# A nanobody against a DUF4279 domain-containing protein

The target, a DUF4279 domain-containing protein from Eubacteriales: MKQFCIQMIDFRVTSTWWKRLVKHFIKPGDAFEIRCWKEEVAEITEATFYGETVEDKNEVSIKGKITSELLDLLLEEPLDKDIYNKMTRFFTVNVKNGACDFCSAHYGTEMYIGVVSNEDLTFCEQIMQEYGDSFSIHIYESL

The starting nanobody, numbered sequentially along its chain: QVQLVESGGGLVQPGRSLRLSCAASGYSISSANMAWYRQAPGKQRELVASIFVFGTTNYADSVKGRFTISRDNGKNTVYLQMNSLKPEDTAVYYCNVIPRDYWGQGTQVTVSS

Backbone model:
Amino acid sequence: MKQFCIQMIDFRVTSTWWKRLVKHFIKPGDAFEIRCWKEEVAEITEATFYGETVEDKNEVSIKGKITSELLDLLLEEPLDKDIYNKMTRFFTVNVKNGACDFCSAHYGTEMYIGVVSNEDLTFCEQIMQEYGDSFSIHIYESL
Amino acid sequence: QVQLVESGGGLVQPGRSLRLSCAASGYSISSANMAWYRQAPGKQRELVASIFVFGTTNYADSVKGRFTISRDNGKNTVYLQMNSLKPEDTAVYYCNVIPRDYWGQGTQVTVSS
Repeated sequence: MKQFCIQMIDFRVTSTWWKRLVKHFIKPGDAFEIRCWKEEVAEITEATFYGETVEDKNEVSIKGKITSELLDLLLEEPLDKDIYNKMTRFFTVNVKNGACDFCSAHYGTEMYIGVVSNEDLTFCEQIMQEYGDSFSIHIYESL
Repeated sequence: QVQLVESGGGLVQPGRSLRLSCAASGYSISSANMAWYRQAPGKQRELVASIFVFGTTNYADSVKGRFTISRDNGKNTVYLQMNSLKPEDTAVYYCNVIPRDYWGQGTQVTVSS
């Protein structure tokens, strides 16, 4: 399995790249974990409609199954759009299915995708090529 | 503000064990590829061990079977368990977020009679 690693350098880039990758990899029925800082009460409250909460010291973890409604929520522009480095309202979004392991971190300014197919790897490369030096892109081999 | 703080280094005899800790603040280690690097005097910094977001671990050949990287997401802390220490393991050990340029200040490990 290869890990495709995306880290934003130019924080002025919009969320289009993020949404394209989310729409491709995340499907209703997938297992998810959303993590929020414990102070993010509004985000925790919203995520709790879709899953079970587990407190984890400085973060809160919400786990469940992706629904069409949650996917729509993930794709909405964050309410605090004056913060340039947010692609999504949630601090961490983890999703797992048979095709990939997916992690959107730090409000989507970092993304890690464990892919099992060359087609999915090529899809990631093609999308991120459009952005040039706005991102740091790395591919790592897993043992 | 991202901060990584290493601890647990010290002076030990060959064959003994140490456990290093890397405590993170302002950054979630559960959502990151984390690594331990080391740098001996006069040498380049080298990768020792990594733990990827999805749980895969990797080790330098020189430490395989002796060192174990792990993390505790609840404590936002990455560990390096170092067993069967050798004098050539003497170095400053650094915690890092791969591939970002977030580094701790390091913790000294000295393995000497």

Every structure and every verdict on binding here comes from prediction, not measurement.

## The CDR2 tip and its CDR1 neighbours

The first step changes binder Ala32 to Met and Phe54 to Lys, and the pair underperforms the starting baseline in silico. Ala32, in CDR1, only grazes target Tyr112, whereas Phe54, in CDR2, lies across target Gln3, Asp101 to Cys103, and Tyr112 to Gly114. The variant has no reliable pose. A charged chain may be a poor substitute for a ring on this strand surface, but added bulk at 32 could also be responsible.

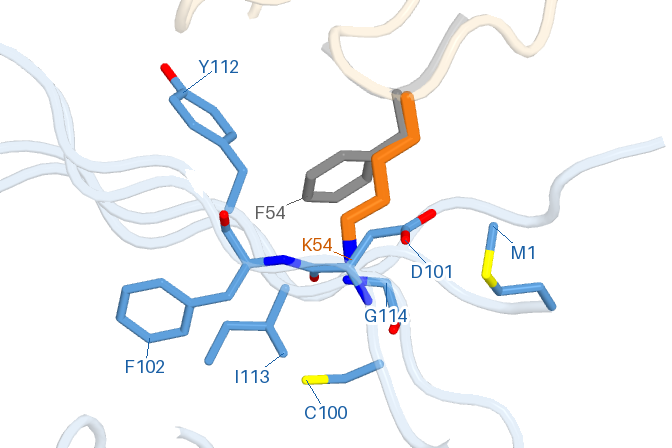
Phe54 to Lys, overlaid on the earlier pose, with the old side chain gray, the new one orange, and target residues including Asp101, Phe102 and Tyr112 blue. Each close-up shows one of several predicted models, with close polar atoms joined by dashes; the text goes by what most predictions agree on, which may be fewer bonds.

Changing binder Phe54 to Met alone also underperforms in silico. The ring's broad packing gives way to an uncertain pose. Since methionine is hydrophobic too, the site probably needs the flat, rigid shape of phenylalanine as well as its nonpolar character.

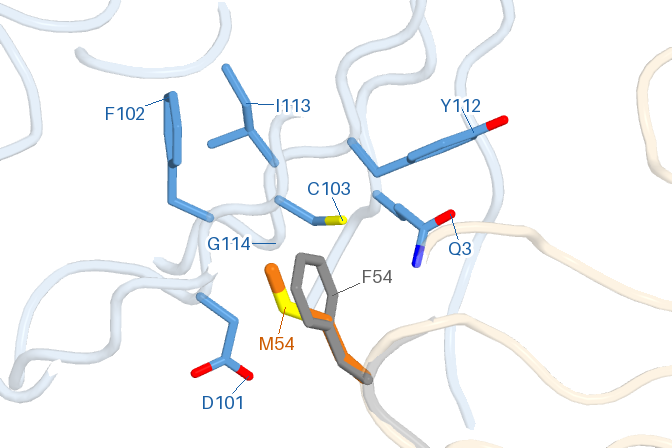
Phe54 to Met, overlaid on the earlier pose, near target Gln3, Phe102, Cys103 and Tyr112.

With binder Asn33 changed to Ser, the design underperforms the baseline in silico. This CDR1 asparagine hydrogen-bonds to target Gln3 and rests against Tyr112, while the serine variant cannot be placed with confidence. Serine is still polar, but may be too short to do both jobs.

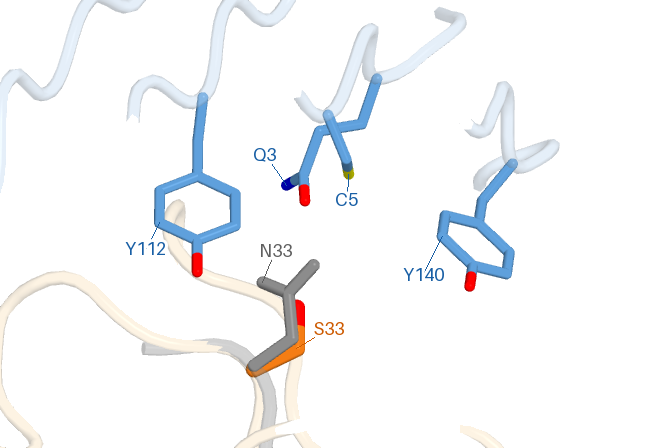
Asn33 to Ser, overlaid on the earlier pose, near target Gln3, Tyr112 and Tyr140.

## CDR3 and the edge of CDR1

Binder Pro99 to Tyr, in CDR3, outperforms the baseline in silico. Proline packs against target Gln7 and His138; tyrosine keeps His138 and trades Gln7 for Cys5. Elsewhere, the backbone of binder Ser28 gains a hydrogen bond to target His106, and binder Phe52 loses contact with target Gln3. The larger ring plausibly covers this part of the sheet better, although the small rearrangements may contribute. Tyr99 enters the baseline.

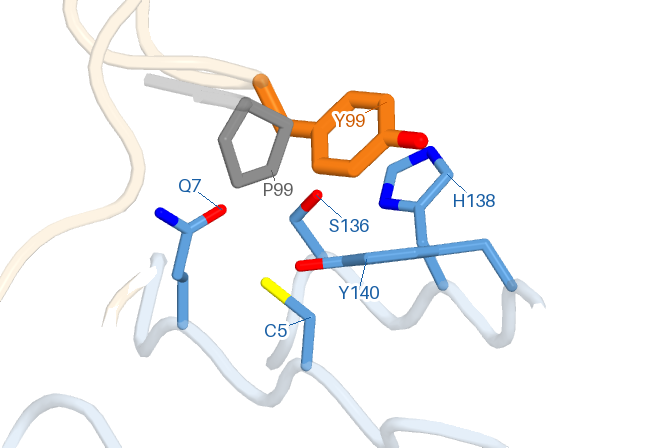
Pro99 to Tyr beside target Cys5, Gln7 and His138.

The next step, binder Ser30 to Ile in CDR1, yields a design that outperforms the new baseline in silico. Serine only brushes target Arg35 and Glu59, while isoleucine settles against Arg35. Arginine has a hydrocarbon stem beneath its charged tip, which can suit a nonpolar partner. Ile30 is carried forward, even though binder Ser31 loses its hydrogen bond to target Thr92.

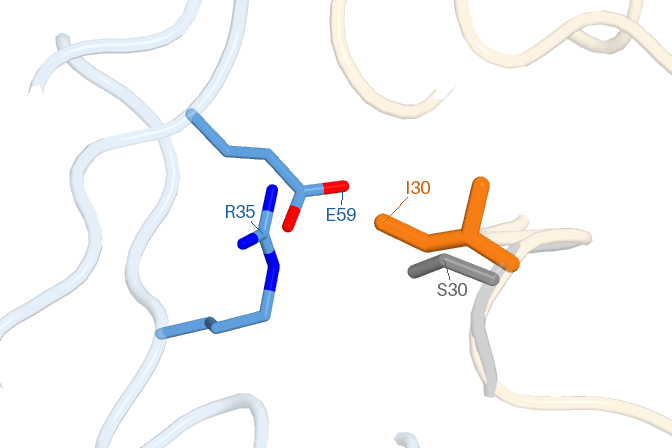
Ser30 to Ile beside target Arg35 and Glu59.

## Across CDR1 and CDR2

Binder Asn33 to Asp underperforms in silico by a wide margin. In the current baseline, the asparagine packs against target Tyr112 and hydrogen-bonds to Tyr140; with aspartate, no dependable pose emerges. Aspartate has nearly the same shape, but cannot donate a side-chain hydrogen bond and carries a charge that is costly to bury. Together with the serine result, this suggests a need for both the reach and the neutral amide of asparagine.

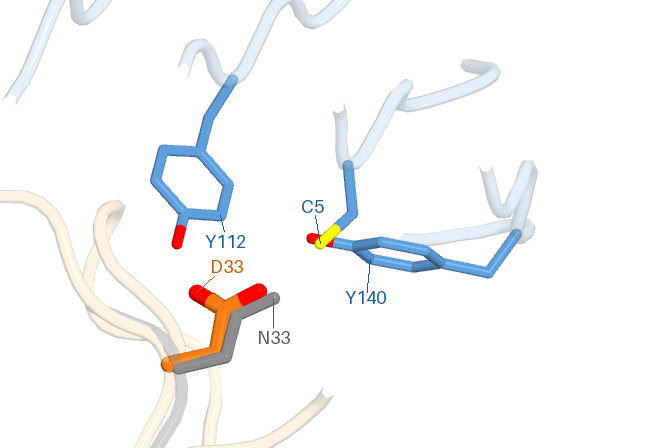
Asn33 to Asp, overlaid on the earlier pose, near target Cys5, Tyr112 and Tyr140.

When binder Asn58 in CDR2 changes to Gly, the result underperforms in silico. Neither residue makes a lasting contact with the target, so the contacts do not explain the loss. Glycine might loosen the strand that supports the loop.

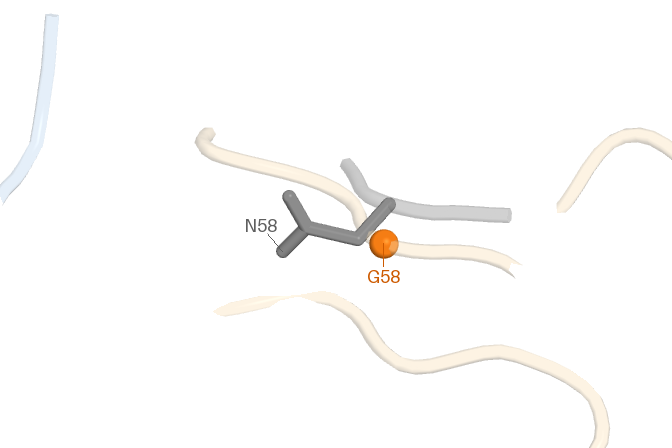
Asn58 to Gly, with no target residue close enough to be drawn.

Together, binder Ser31 to Tyr and Phe54 to Tyr greatly underperform the baseline in silico. Ser31 sits lightly against target Thr92, Cys103, Ala105, His106 and Tyr112, and Phe54 still covers the patch around target Phe102. The variant's pose is unresolved. A ring at 31 may crowd the interface, or a hydroxyl at 54 may lack room or a partner; this step cannot separate the two.

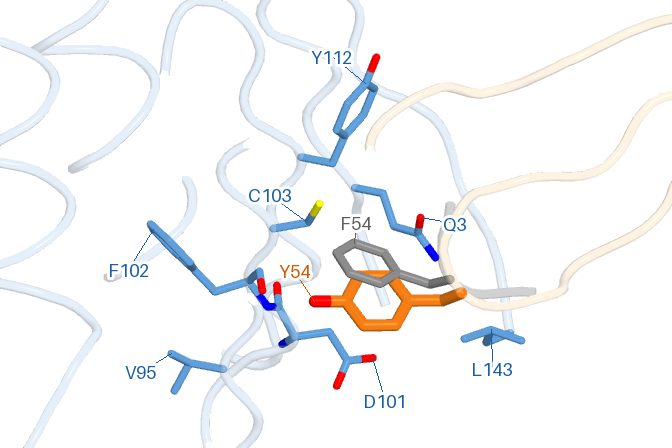
Phe54 to Tyr, overlaid on the earlier pose, near target Val95, Asp101, Phe102 and Tyr112.

Changing binder Ser28 to Thr in CDR1 produces a design that underperforms heavily in silico. The serine nestles against target Trp37 and Phe91, hydrogen-bonds to Glu59, and bonds to His106 through its backbone. Threonine retains the hydroxyl, yet leaves no trustworthy pose. Its extra methyl group probably does not fit, or turns the hydroxyl away from its partner.

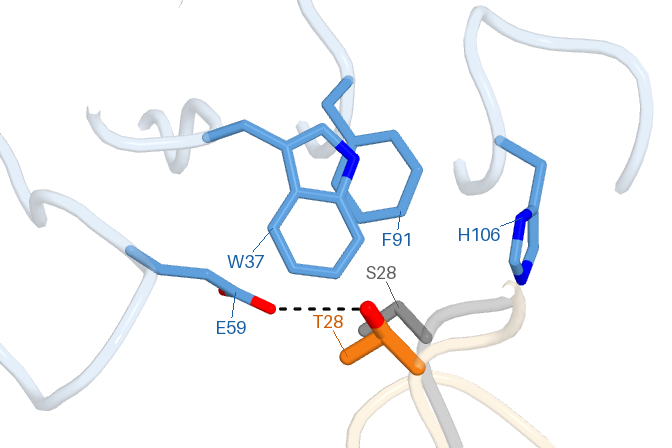
Ser28 to Thr among target Trp37, Glu59, Phe91 and His106.

## The CDR2 and CDR3 contacts

The step combining binder Phe54 to Leu with Arg100 to Phe strongly underperforms in silico. In the baseline, Arg100 of CDR3 packs against target Gln7, hydrogen-bonds to the Met8 backbone and forms a salt bridge with Glu110. Phenylalanine can supply neither polar interaction, and leucine lacks the flat face that Phe54 presents to the target. The model cannot settle on a pose, and either change could account for that.

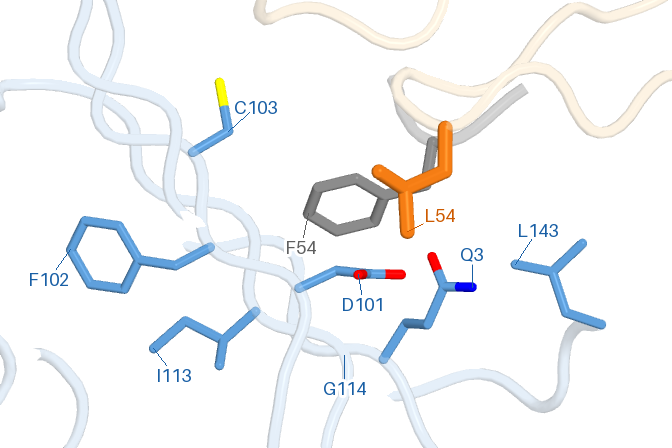
Phe54 to Leu, overlaid on the earlier pose, near target Gln3, Asp101, Phe102 and Cys103.

Binder Tyr99 to Phe underperforms the baseline in silico. The ring stays against target His138 but exchanges Cys5 for Tyr140, while binder Thr56 picks up target Ser142. The tyrosine hydroxyl may help position the ring, although no steady hydrogen bond from it appears in the model.

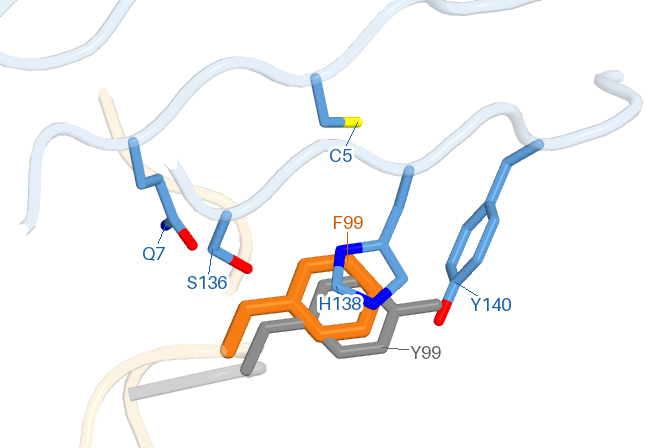
Tyr99 to Phe beside target Cys5, His138 and Tyr140.

With binder Phe52 changed to Ile and Tyr59 to Phe, both in CDR2, the design outperforms the baseline in silico. Isoleucine packs against target Tyr140 as phenylalanine did, and position 59 has no stable target contact in either form. Binder Ser50 gains a hydrogen bond to target Tyr140, binder Ser31 recovers its bond to target Thr92, and binder Ile30 loses its packing with target Arg35. A smaller residue at 52 may let the surfaces seat more closely, but neither change is tested alone. Both join the baseline.

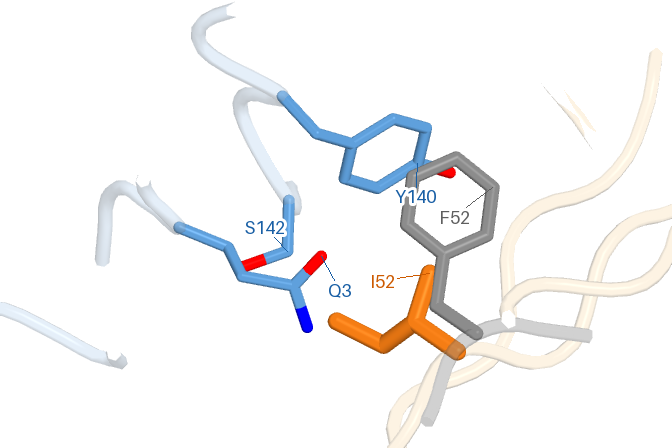
Phe52 to Ile beside target Gln3, Tyr140 and Ser142.

## The sites beside target His138 and Thr92

Changing binder Tyr99 to Arg makes the design underperform sharply in silico. Arginine keeps target His138 and hydrogen-bonds to Ser136, but gives up Cys5. Binder Ile52 and Phe54 add contacts with target Gln3 and Gly114, respectively, while binder Ser31 and Ser50 lose their hydrogen bonds. One new polar contact apparently cannot make up for the missing ring and those lost bonds.

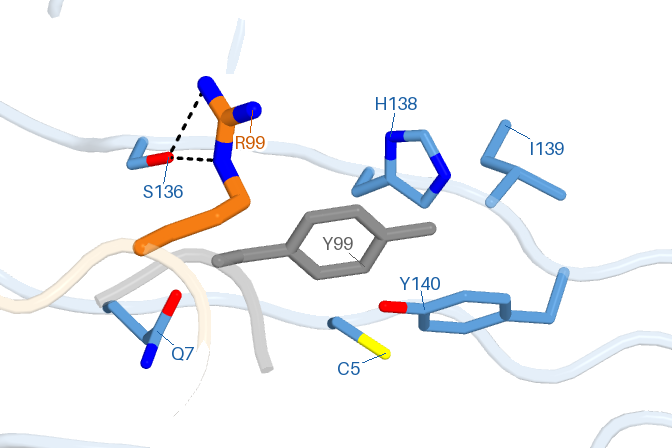
Tyr99 to Arg beside target Cys5, Ser136 and His138.

Binder Tyr99 to Ile likewise underperforms by a large margin in silico. Isoleucine leaves target His138 and packs against Cys5, Ile6, Gln7, Glu110 and Tyr112. Binder Ile30 regains target Arg35, and binder Arg100 adds a hydrogen bond to target Thr109 and packing with Glu110. However, the bonds from binder Ser31 to target Thr92 and from the binder Ile98 backbone to target Gln7 disappear. The branched side chain may shift CDR3, and a longer list of neighbours need not mean a better fit.

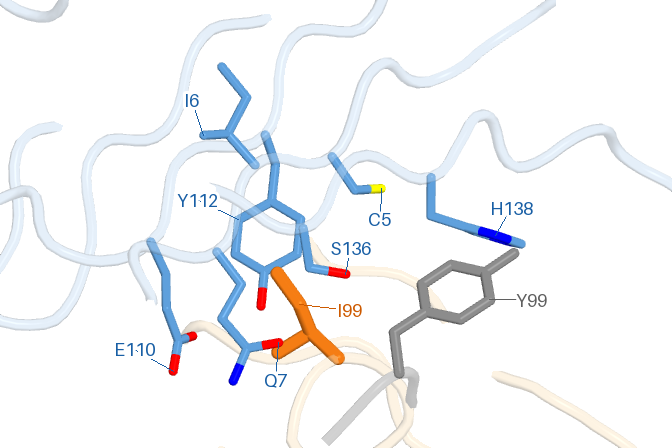
Tyr99 to Ile among target Cys5, Gln7, Glu110, Tyr112 and His138.

The design with binder Ser31 changed to Leu greatly underperforms in silico. Serine hydrogen-bonds to target Thr92, which a leucine side chain cannot do, and the variant has no convincing pose. Since Ile30 was favored despite losing that same bond, crowding is a likely part of the explanation. That would also fit the earlier pair containing Tyr31.

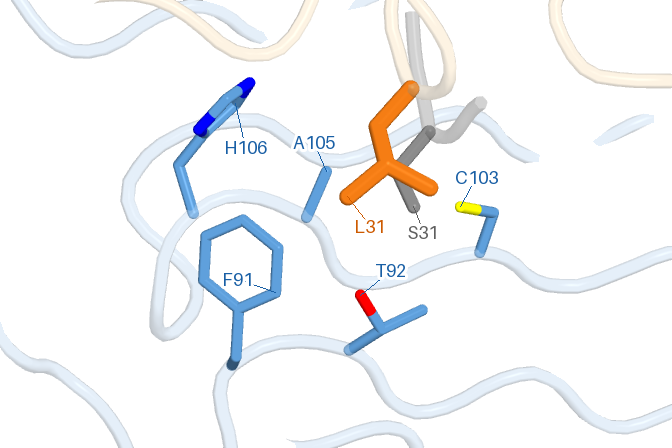
Ser31 to Leu near target Thr92, Cys103, Ala105 and His106.

Binder Tyr99 to Leu underperforms the baseline severely in silico. Where tyrosine spans target Cys5 and His138, leucine leaves the complex without a well-defined pose. Across the substitutions for Tyr99, phenylalanine costs least, which suggests that an aromatic ring matters more here than hydrophobicity alone.

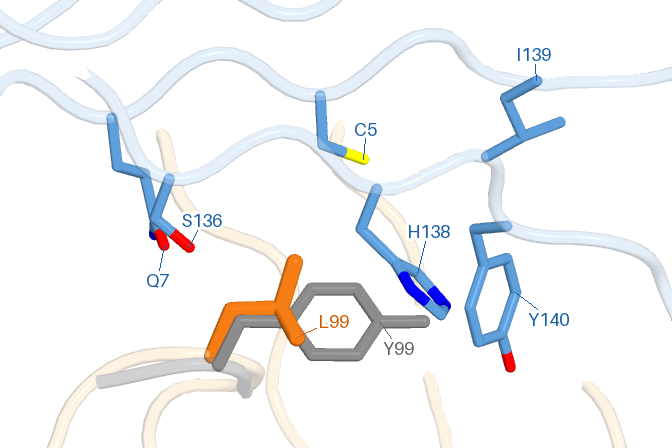
Tyr99 to Leu near target Cys5, Gln7 and His138.

## What the target asks of a binder

The best design carries Ser30 to Ile, Phe52 to Ile, Tyr59 to Phe and Pro99 to Tyr. It far outperforms the starting nanobody in silico, and its predicted interface is moderately confident.

Its sequence: QVQLVESGGGLVQPGRSLRLSCAASGYSIISANMAWYRQAPGKQRELVASIIVFGTTNFADSVKGRFTISRDNGKNTVYLQMNSLKPEDTAVYYCNVIYRDYWGQGTQVTVSS

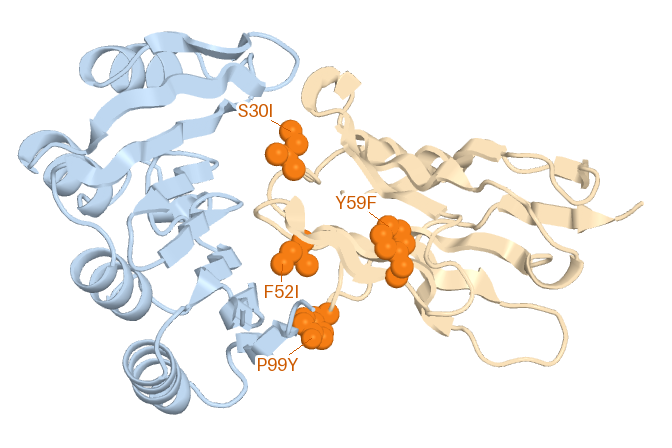
The final complex, with the target pale blue, the binder pale orange and the side chains that differ from the start as orange spheres.

The predictions favor two aromatic anchors on the target's strands: binder Phe54 against target Asp101 to Cys103 and Tyr112, and binder Tyr99 against target Cys5 and His138. In CDR1 they favor compact polar residues, with binder Ser28 bonding to target Glu59, Ser31 to target Thr92, and the neutral amide of Asn33 to target Gln3.

Binder Tyr27 and Arg100 both engage target Glu110, binder Val53 packs against target Cys103 and Tyr112, and binder Ser50 and Ile52 meet target Tyr140, though none of these is tested by a single change. Isoleucine is favored over serine at binder position 30, even though its contact with target Arg35 does not persist.

The predictions argue against extra bulk at binder positions 28 and 31, a shorter or charged residue at 33, glycine at 58, and giving up the ring at 54 or 99. Even changes as small as adding a methyl group at 28 or removing the hydroxyl at 99 weaken predicted binding.